Interface mutations in an antibody Fv modelled against a bacteriocin immunity protein

The starting design was an antibody Fv that sat against a mostly helical face of its target, a bacteriocin immunity protein. All structures and changes in binding were computational predictions, and none was checked by experiment.

Target sequence: MSMTPLKWFAGGSERRCEAMTIINHLLEGINNTPQLTPLKNLLVSYKRRLEDDGTSTPFILSQMNVDISHVLIDNKLILSESQAEQIKKLRELSAIRYGY

Starting design: VH: QVQLVQSGAEVKKPGASVKVSCKASGYSFTRAVMHWVRQAPGQGLEWVGWIVPFFGFPFYAQKFRGRVTMTRDTSISTAYMELSRLRSDDTAVYYCARGGGKRLYDYFAYWGRGTLVTVSS VL: QAVLTQPPSVSGAPGQRVTISCTGSSSDSLRYGGVHWYQQLPGTAPKLLIYGDNKRASGVPDRFSGSKSGTSASLAITGLQAEDEADYYCQSGDESTASNVFGGGTQLTVL

Backbone model:
Amino acid sequence: MSMTPLKWFAGGSERRCEAMTIINHLLEGINNTPQLTPLKNLLVSYKRRLEDDGTSTPFILSQMNVDISHVLIDNKLILSESQAEQIKKLRELSAIRYGY
Amino acid sequence: QVQLVQSGAEVKKPGASVKVSCKASGYSFTRAVMHWVRQAPGQGLEWVGWIVPFFGFPFYAQKFRGRVTMTRDTSISTAYMELSRLRSDDTAVYYCARGGGKRLYDYFAYWGRGTLVTVSS
Amino acid sequence: QAVLTQPPSVSGAPGQRVTISCTGSSSDSLRYGGVHWYQQLPGTAPKLLIYGDNKRASGVPDRFSGSKSGTSASLAITGLQAEDEADYYCQSGDESTASNVFGGGTQLTVL
């Protein structure tokens, strides 16, 4: 019996697609909030990396979540409850186990 | 002056849990990733995982998933590592270490002095 | 997961040059995040010597140097002194597992 492909696929193209969906929802909500421009710029740059990059999705997501924390701290950004929930989903997505 | 001050040595029986603390000073605790590294007697260094203190968000090396929990308390600039269902081969010195930059795959510029955890029946 | 291989031991006489190798099981483990080196004296925490392949940490003498070529990295110590007797570890990232990895360590003996 082979390993369930769900974990492996979630570490690959499925995780990439779900990350892209979350990022797009965040960007839609941010467009009218000038104070969040630093977060917007970060998310756009990581969206491009996820679209174009041969680099493994787990690496990209892990580094993105660290960079999000720095942007929030350095710019003293305050998120709406909805924005915070979406970023939490993005963090949880990066924690999906590899070969669990 | 960056300092990482760790809790004292622990002696535990197999099956118990241990929680090691690491109090940071000399920098903004929430701006740097905190790592945990262990070393069994006479053995090499083994990375256990990290926590992003701003979010309280951890990541664990595969070997330790299901047994390790990393947390922090930002009000006292302290990180914690808890290891459960202890076995004799968990006997080690446990270090906290702070990265030198903002990246996860960073060098470890600052180290605690370590906490010896001894697991024996 | 990537493995970083170091010789278990090396030795040299005072004043001589020694090198310690660190070879990744995959070239990708050495490409991303750089290779870093630590000295561990008996009974102490590790101390950063070299980061980013070849940059010396603050306070580290210039007789310590690092280099990387292809799938291997190297720590060189010239003008070997008795105080250099210690364990030395390389460290890098493993992008595929989003993890940090240490080499097995090298015990340096000063003869």

Binder residues carry H: for the heavy chain or L: for the light chain, target residues have no prefix, and numbering is sequential along each chain. CDR-H2 laid phenylalanines against the target around Leu72 and Arg91, while CDR-H1 reached His70 and Asp74. CDR-H3 and CDR-L3 met at the target's Phe59. Each step was made on the working design, the best so far, and compared with it.

Step 1 combined H:Arg31 to Ser with H:Phe55 to Tyr. The arginine, in CDR-H1, had formed a salt bridge with Asp74, touched Ile73 and hydrogen-bonded through its backbone to His70. The CDR-H2 phenylalanine had contacted Ile68, Ser69, Leu72 and Arg91. The pair gave a predicted loss and no reliable pose. Removing the salt bridge or placing a hydroxyl among nonpolar groups could each have contributed.

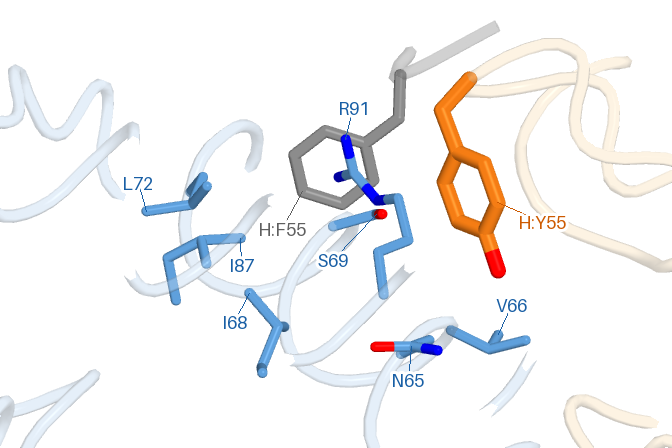
H:Phe55 to Tyr is shown near Ile68, Ser69, Leu72 and Arg91, with the old side chain gray, the new one orange and target residues blue. In every panel, a dashed line is a polar contact in that particular model; the text follows the consensus of the predictions, so the two can differ.

Step 2 changed H:Leu104 to Tyr in CDR-H3, where leucine had rested against Ser62 and Val66 and made a backbone hydrogen bond to Gln63. This was predicted to weaken binding. The complex could not be placed with confidence, but the larger ring may have fitted poorly.

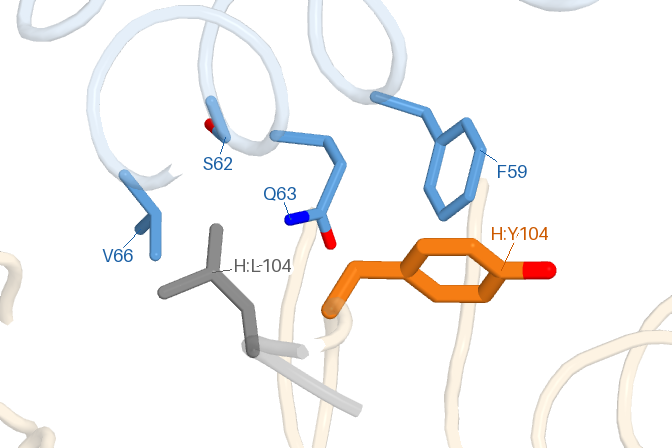
H:Leu104 to Tyr is overlaid on the earlier pose beside Ser62, Gln63 and Val66.

Step 3 took L:Glu95 to Ser. This CDR-L3 glutamate had touched Thr55 and Phe59, with its backbone hydrogen-bonded to Ser56. The variant was less likely to bind, by the model, and its position was uncertain. Serine was perhaps too short to cover Phe59.

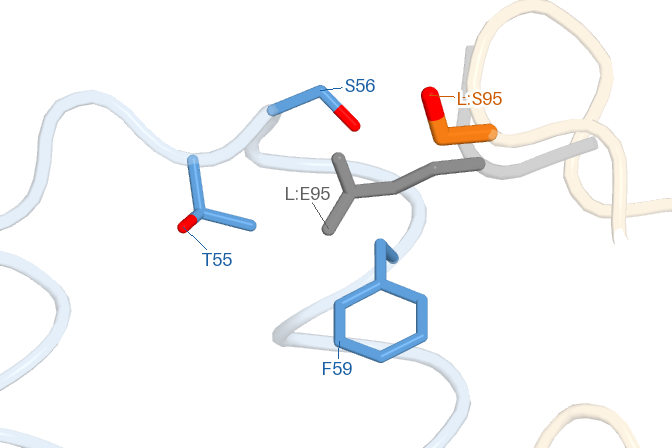
L:Glu95 to Ser is laid onto the earlier pose with Thr55, Ser56 and Phe59.

Step 4 paired H:Phe55 to Ser with H:Phe59 to Leu in CDR-H2. The first ring had covered the patch around Leu72, and the second had met Tyr98. A predicted loss followed, without a dependable structure. Both mutations reduced nonpolar surface, a plausible cost that could not be assigned to either alone.

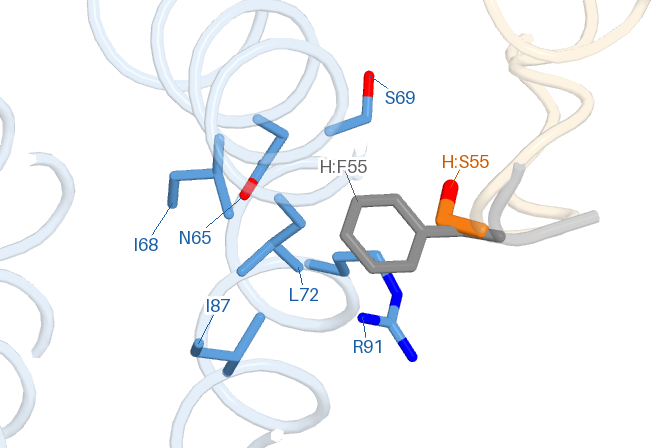
H:Phe55 to Ser is superimposed on the earlier pose near Ile68, Ser69, Leu72 and Arg91.

In step 5, L:Glu95 to Gln removed the charge from the side chain lying against Thr55 and Phe59. The mutation was predicted to impair binding, and no clear pose emerged. Glutamine is similar in size and the glutamate had no salt bridge to the target, so the contacts did not explain the result.

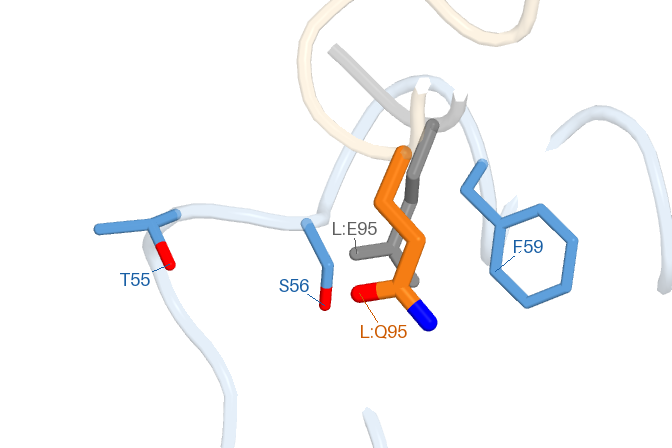
L:Glu95 to Gln appears with Thr55, Ser56 and Phe59.

Step 6 joined H:Phe54 to Ile in CDR-H2 with H:Tyr105 to Trp in CDR-H3. The phenylalanine had spanned Ser69, Leu72 and Ile73, and the tyrosine had touched Phe59. Together they produced a predicted loss, leaving the interface unresolved. A branched chain in place of one ring, or enlargement of the other, may have disturbed the fit.

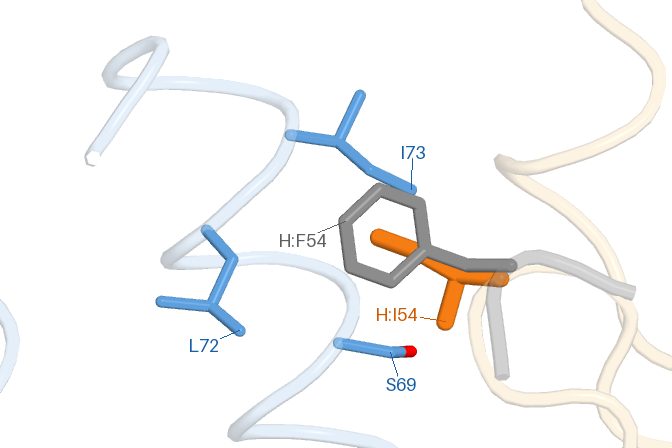
H:Phe54 to Ile is overlaid on the earlier pose beside Ser69, Leu72 and Ile73.

Step 7 introduced H:Phe57 to Arg and L:Ala98 to Gly. The CDR-H2 ring had leaned on Arg91 and Ala95, whereas the CDR-L3 alanine had only grazed Pro58, Ser62 and Tyr98. The model rated this variant less likely to bind and could not position it reliably. Repulsion from Arg91 and a looser light-chain loop were both possible causes.

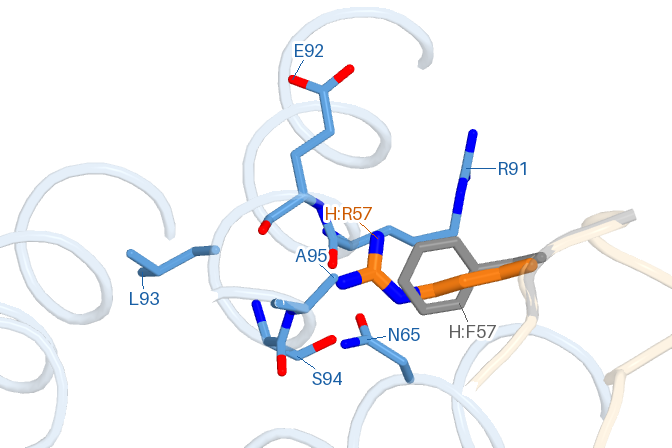
H:Phe57 to Arg is laid onto the earlier pose near Arg91, Glu92 and Ala95.

Step 8 altered CDR-H3 with H:Arg103 to Phe and H:Tyr105 to Phe. The arginine had made marginal contact with Gln63, and the tyrosine had lain against Phe59. Binding was predicted to weaken. With no trustworthy pose, the loss of polar groups from the loop was only a tentative explanation.

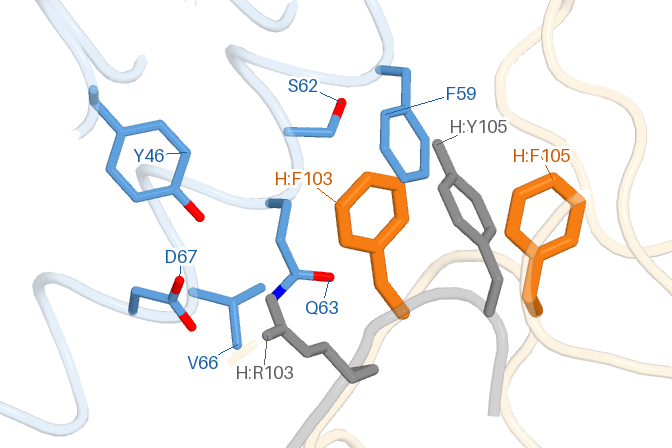
H:Arg103 to Phe and H:Tyr105 to Phe are superimposed on the earlier pose near Phe59 and Gln63.

Step 9 changed H:Leu104 to Gln at the contact with Ser62 and Val66. The result was a predicted loss with uncertain geometry. Taken with the tyrosine variant, it suggested that a compact nonpolar side chain suited the space beside Val66.

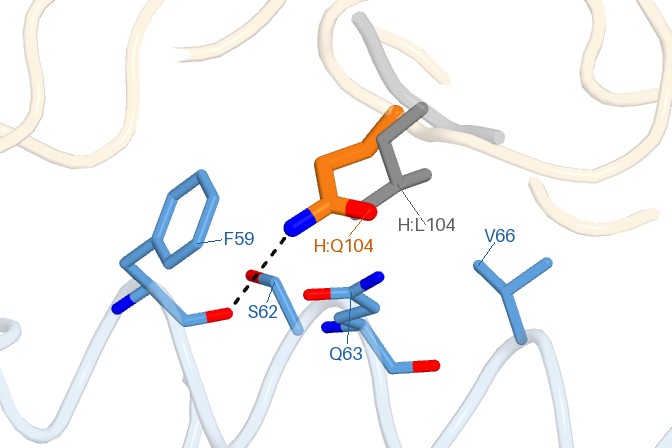
H:Leu104 to Gln is shown with Ser62, Gln63 and Val66.

In step 10, H:Phe54 to Gln replaced the ring covering Ser69, Leu72 and Ile73. This was predicted to impair binding, and the new contacts could not be defined. A polar amide was probably a poor partner for the two aliphatic target residues.

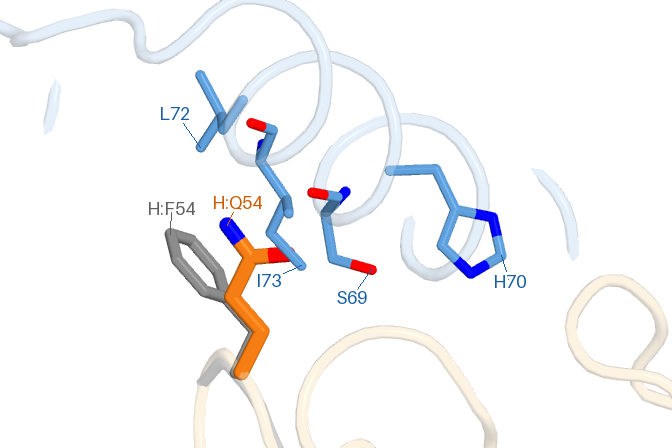
H:Phe54 to Gln is overlaid on the earlier pose beside Ser69, Leu72 and Ile73.

Step 11 took H:Arg31 to Tyr, replacing the residue that had paired with Asp74, touched Ile73 and bonded to His70. The predicted gain was large, and the variant became the working design. Tyrosine kept the backbone bond to His70, lay across His70, Ile73 and Asp74, and hydrogen-bonded to Asp74. Broader packing with a retained polar link apparently outweighed the salt bridge.

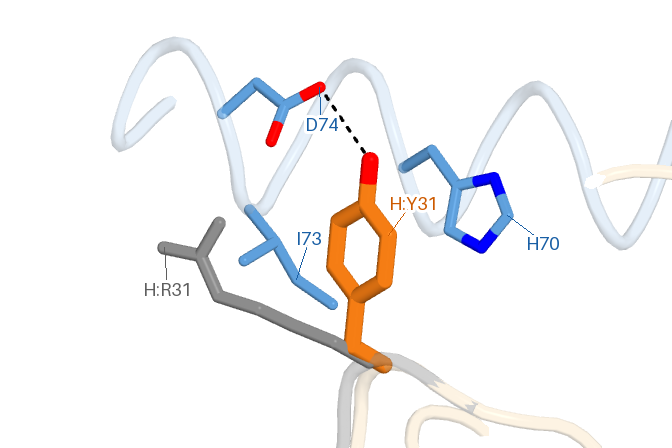
H:Arg31 to Tyr appears with His70, Ile73 and Asp74.

Step 12 changed H:Val52 to Ile in CDR-H2, where valine had scarcely reached Val66 and Ser69. The mutation was predicted to strengthen binding and was carried forward. Isoleucine settled against Asn65 and Val66, and L:Ala98 gained a contact with Pro58. The extra carbon likely filled a gap while preserving the branched shape.

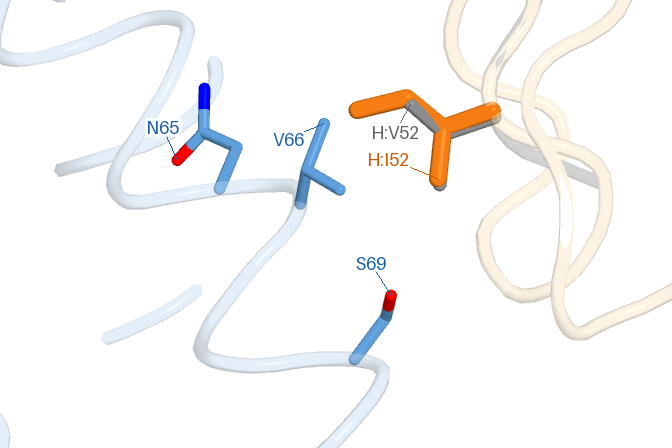
H:Val52 to Ile is shown beside Asn65, Val66 and Ser69.

In step 13, H:Tyr31 to Ile replaced the ring lying over His70, Ile73 and Asp74. A large predicted loss resulted, so tyrosine stayed. Isoleucine held only the backbone bond to His70, although H:Lys102 gained contact with His70 and a salt bridge to Asp74. Hydrophobicity alone seemed insufficient without tyrosine's reach and hydroxyl.

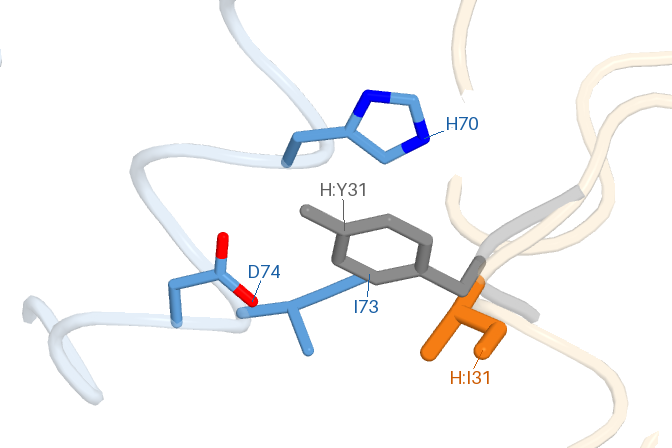
H:Tyr31 to Ile is drawn with His70, Ile73 and Asp74.

Step 14 changed L:Glu95 to Leu. In the working design, glutamate had touched Ser56 and Phe59 and made a backbone hydrogen bond to Ser56. Predicted binding was essentially unchanged, and the mutation was not kept. Leucine retained only the Phe59 contact. Nonpolar packing may have offset the lost interactions in a way that serine and glutamine, tried on the starting design, could not.

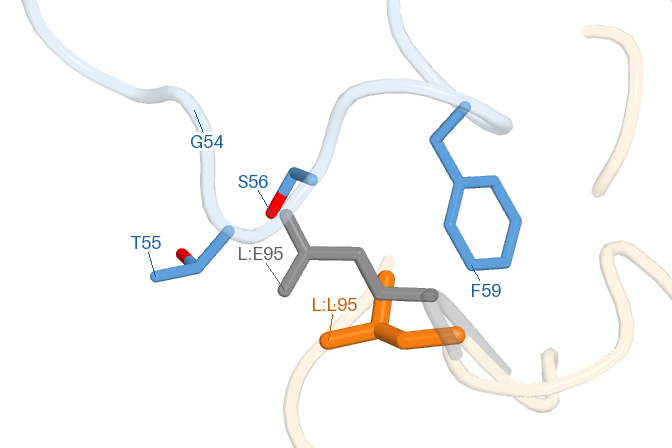
L:Glu95 to Leu appears near Thr55, Ser56 and Phe59.

Step 15 combined H:Asp106 to Asn in CDR-H3 with L:Gly93 to Val in CDR-L3. Neither original residue had touched the target consistently. The pair was predicted to improve binding and entered the working design. Both new side chains contacted Phe59, H:Lys102 formed a salt bridge with Asp74, and H:Tyr105 gained packing and a backbone hydrogen bond with Gln63. Meanwhile, H:Lys102 and H:Leu104 lost their backbone bonds to Gln63, and H:Leu104 left Ser62. Fuller enclosure of Phe59 may have explained the gain, though neither mutation was tested alone.

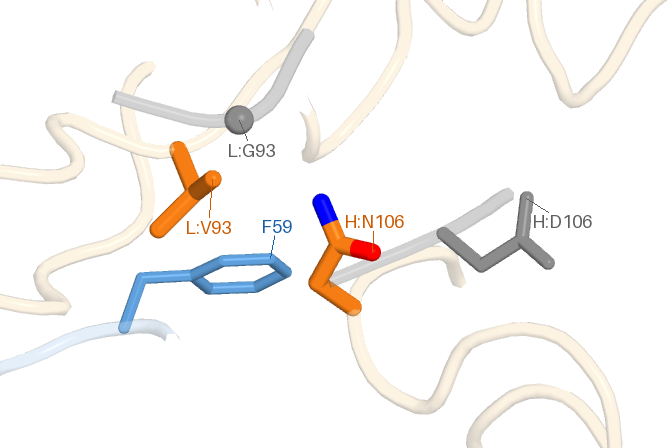
L:Gly93 to Val and H:Asp106 to Asn are shown with the target's Phe59.

Step 16 paired H:Phe54 to Val with L:Arg31 to Gln. The ring had covered Ser69, Leu72 and Ile73, and the CDR-L1 arginine had formed a salt bridge with Asp53. The variant was far less likely to bind, by the model, and had no credible pose. Reduced packing, the missing charge pair or both could have been responsible.

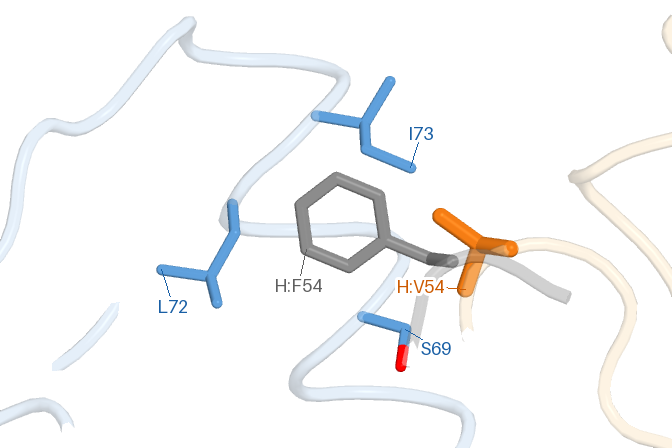
H:Phe54 to Val is drawn beside Ser69, Leu72 and Ile73.

Step 17 took H:Lys102 to Arg in CDR-H3, where lysine had paired with Asp74. Predicted binding stayed about level, and lysine was retained. Arginine made no persistent target contact, while H:Gln62 gained one with Arg97. The salt bridge therefore appeared dispensable.

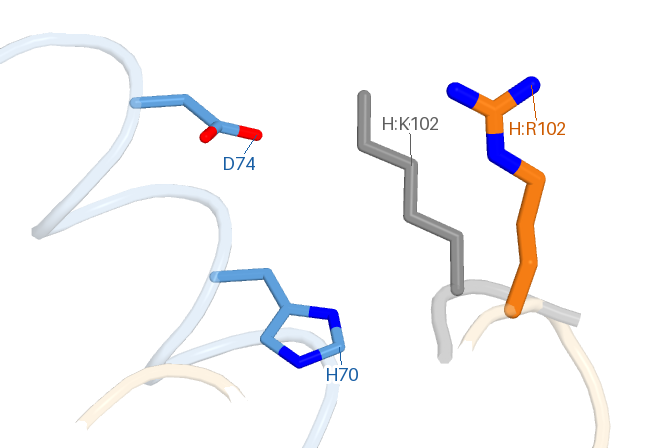
H:Lys102 to Arg appears with His70 and Asp74.

Step 18 changed H:Phe54 to Leu at the contact with Ser69, Leu72 and Ile73. This was predicted to weaken binding sharply. Leucine touched the same three residues, but H:Tyr105 and H:Asn106 lost contact with Phe59. The hydrogen bond between H:Tyr105 and Gln63 rearranged, and new ones linked L:Arg31 to the Gly54 backbone and L:Tyr32 to Thr55. These shifts suggested that the ring helped set how the whole Fv sat.

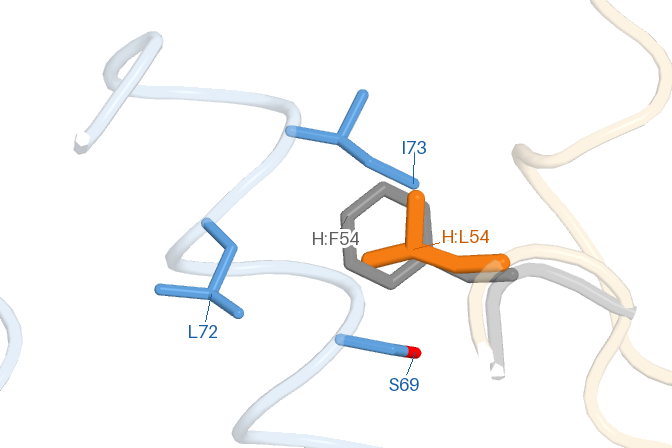
H:Phe54 to Leu is shown with Ser69, Leu72 and Ile73.

The best design overall was that of step 15, carrying H:Arg31 to Tyr, H:Val52 to Ile, H:Asp106 to Asn and L:Gly93 to Val. It showed a large predicted gain over the start and had a confidently modelled interface.

Final design: VH: QVQLVQSGAEVKKPGASVKVSCKASGYSFTYAVMHWVRQAPGQGLEWVGWIIPFFGFPFYAQKFRGRVTMTRDTSISTAYMELSRLRSDDTAVYYCARGGGKRLYNYFAYWGRGTLVTVSS VL: QAVLTQPPSVSGAPGQRVTISCTGSSSDSLRYGGVHWYQQLPGTAPKLLIYGDNKRASGVPDRFSGSKSGTSASLAITGLQAEDEADYYCQSVDESTASNVFGGGTQLTVL

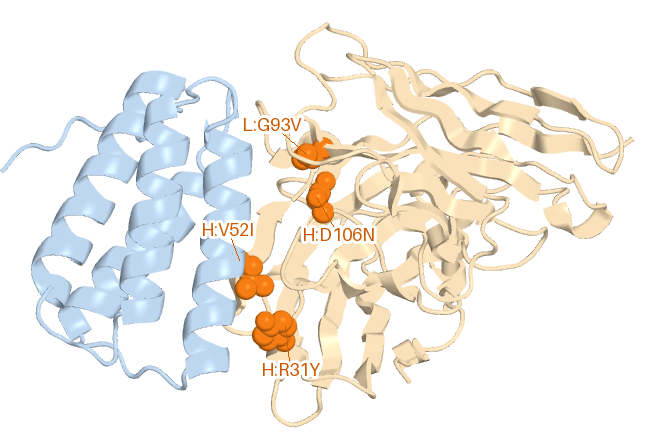
The final complex is shown with the target pale blue, the binder pale orange and side chains that differ from the start as orange spheres.

Against this target, the predictions favored close aromatic and aliphatic coverage of the helix from Asn65 to Asp74. That meant a ring with a hydrogen-bonding tip at H:Tyr31, a larger branched side chain at H:Ile52 and an aromatic ring at H:Phe54. They also favored surrounding the target's Phe59 with H:Tyr105, L:Glu95 and the jointly introduced H:Asn106 and L:Val93, with leucine tolerated in place of the glutamate. H:Phe55, H:Phe57 and H:Phe59 covered Leu72, Arg91 and Ala95, although the case for keeping them came only from paired mutations. The predictions disfavored smaller or polar replacements for H:Phe54, isoleucine for H:Tyr31, bulky or polar replacements for H:Leu104, and serine or glutamine for L:Glu95. Around Asp74, well-fitted packing with a hydrogen bond appeared to count for more than a salt bridge.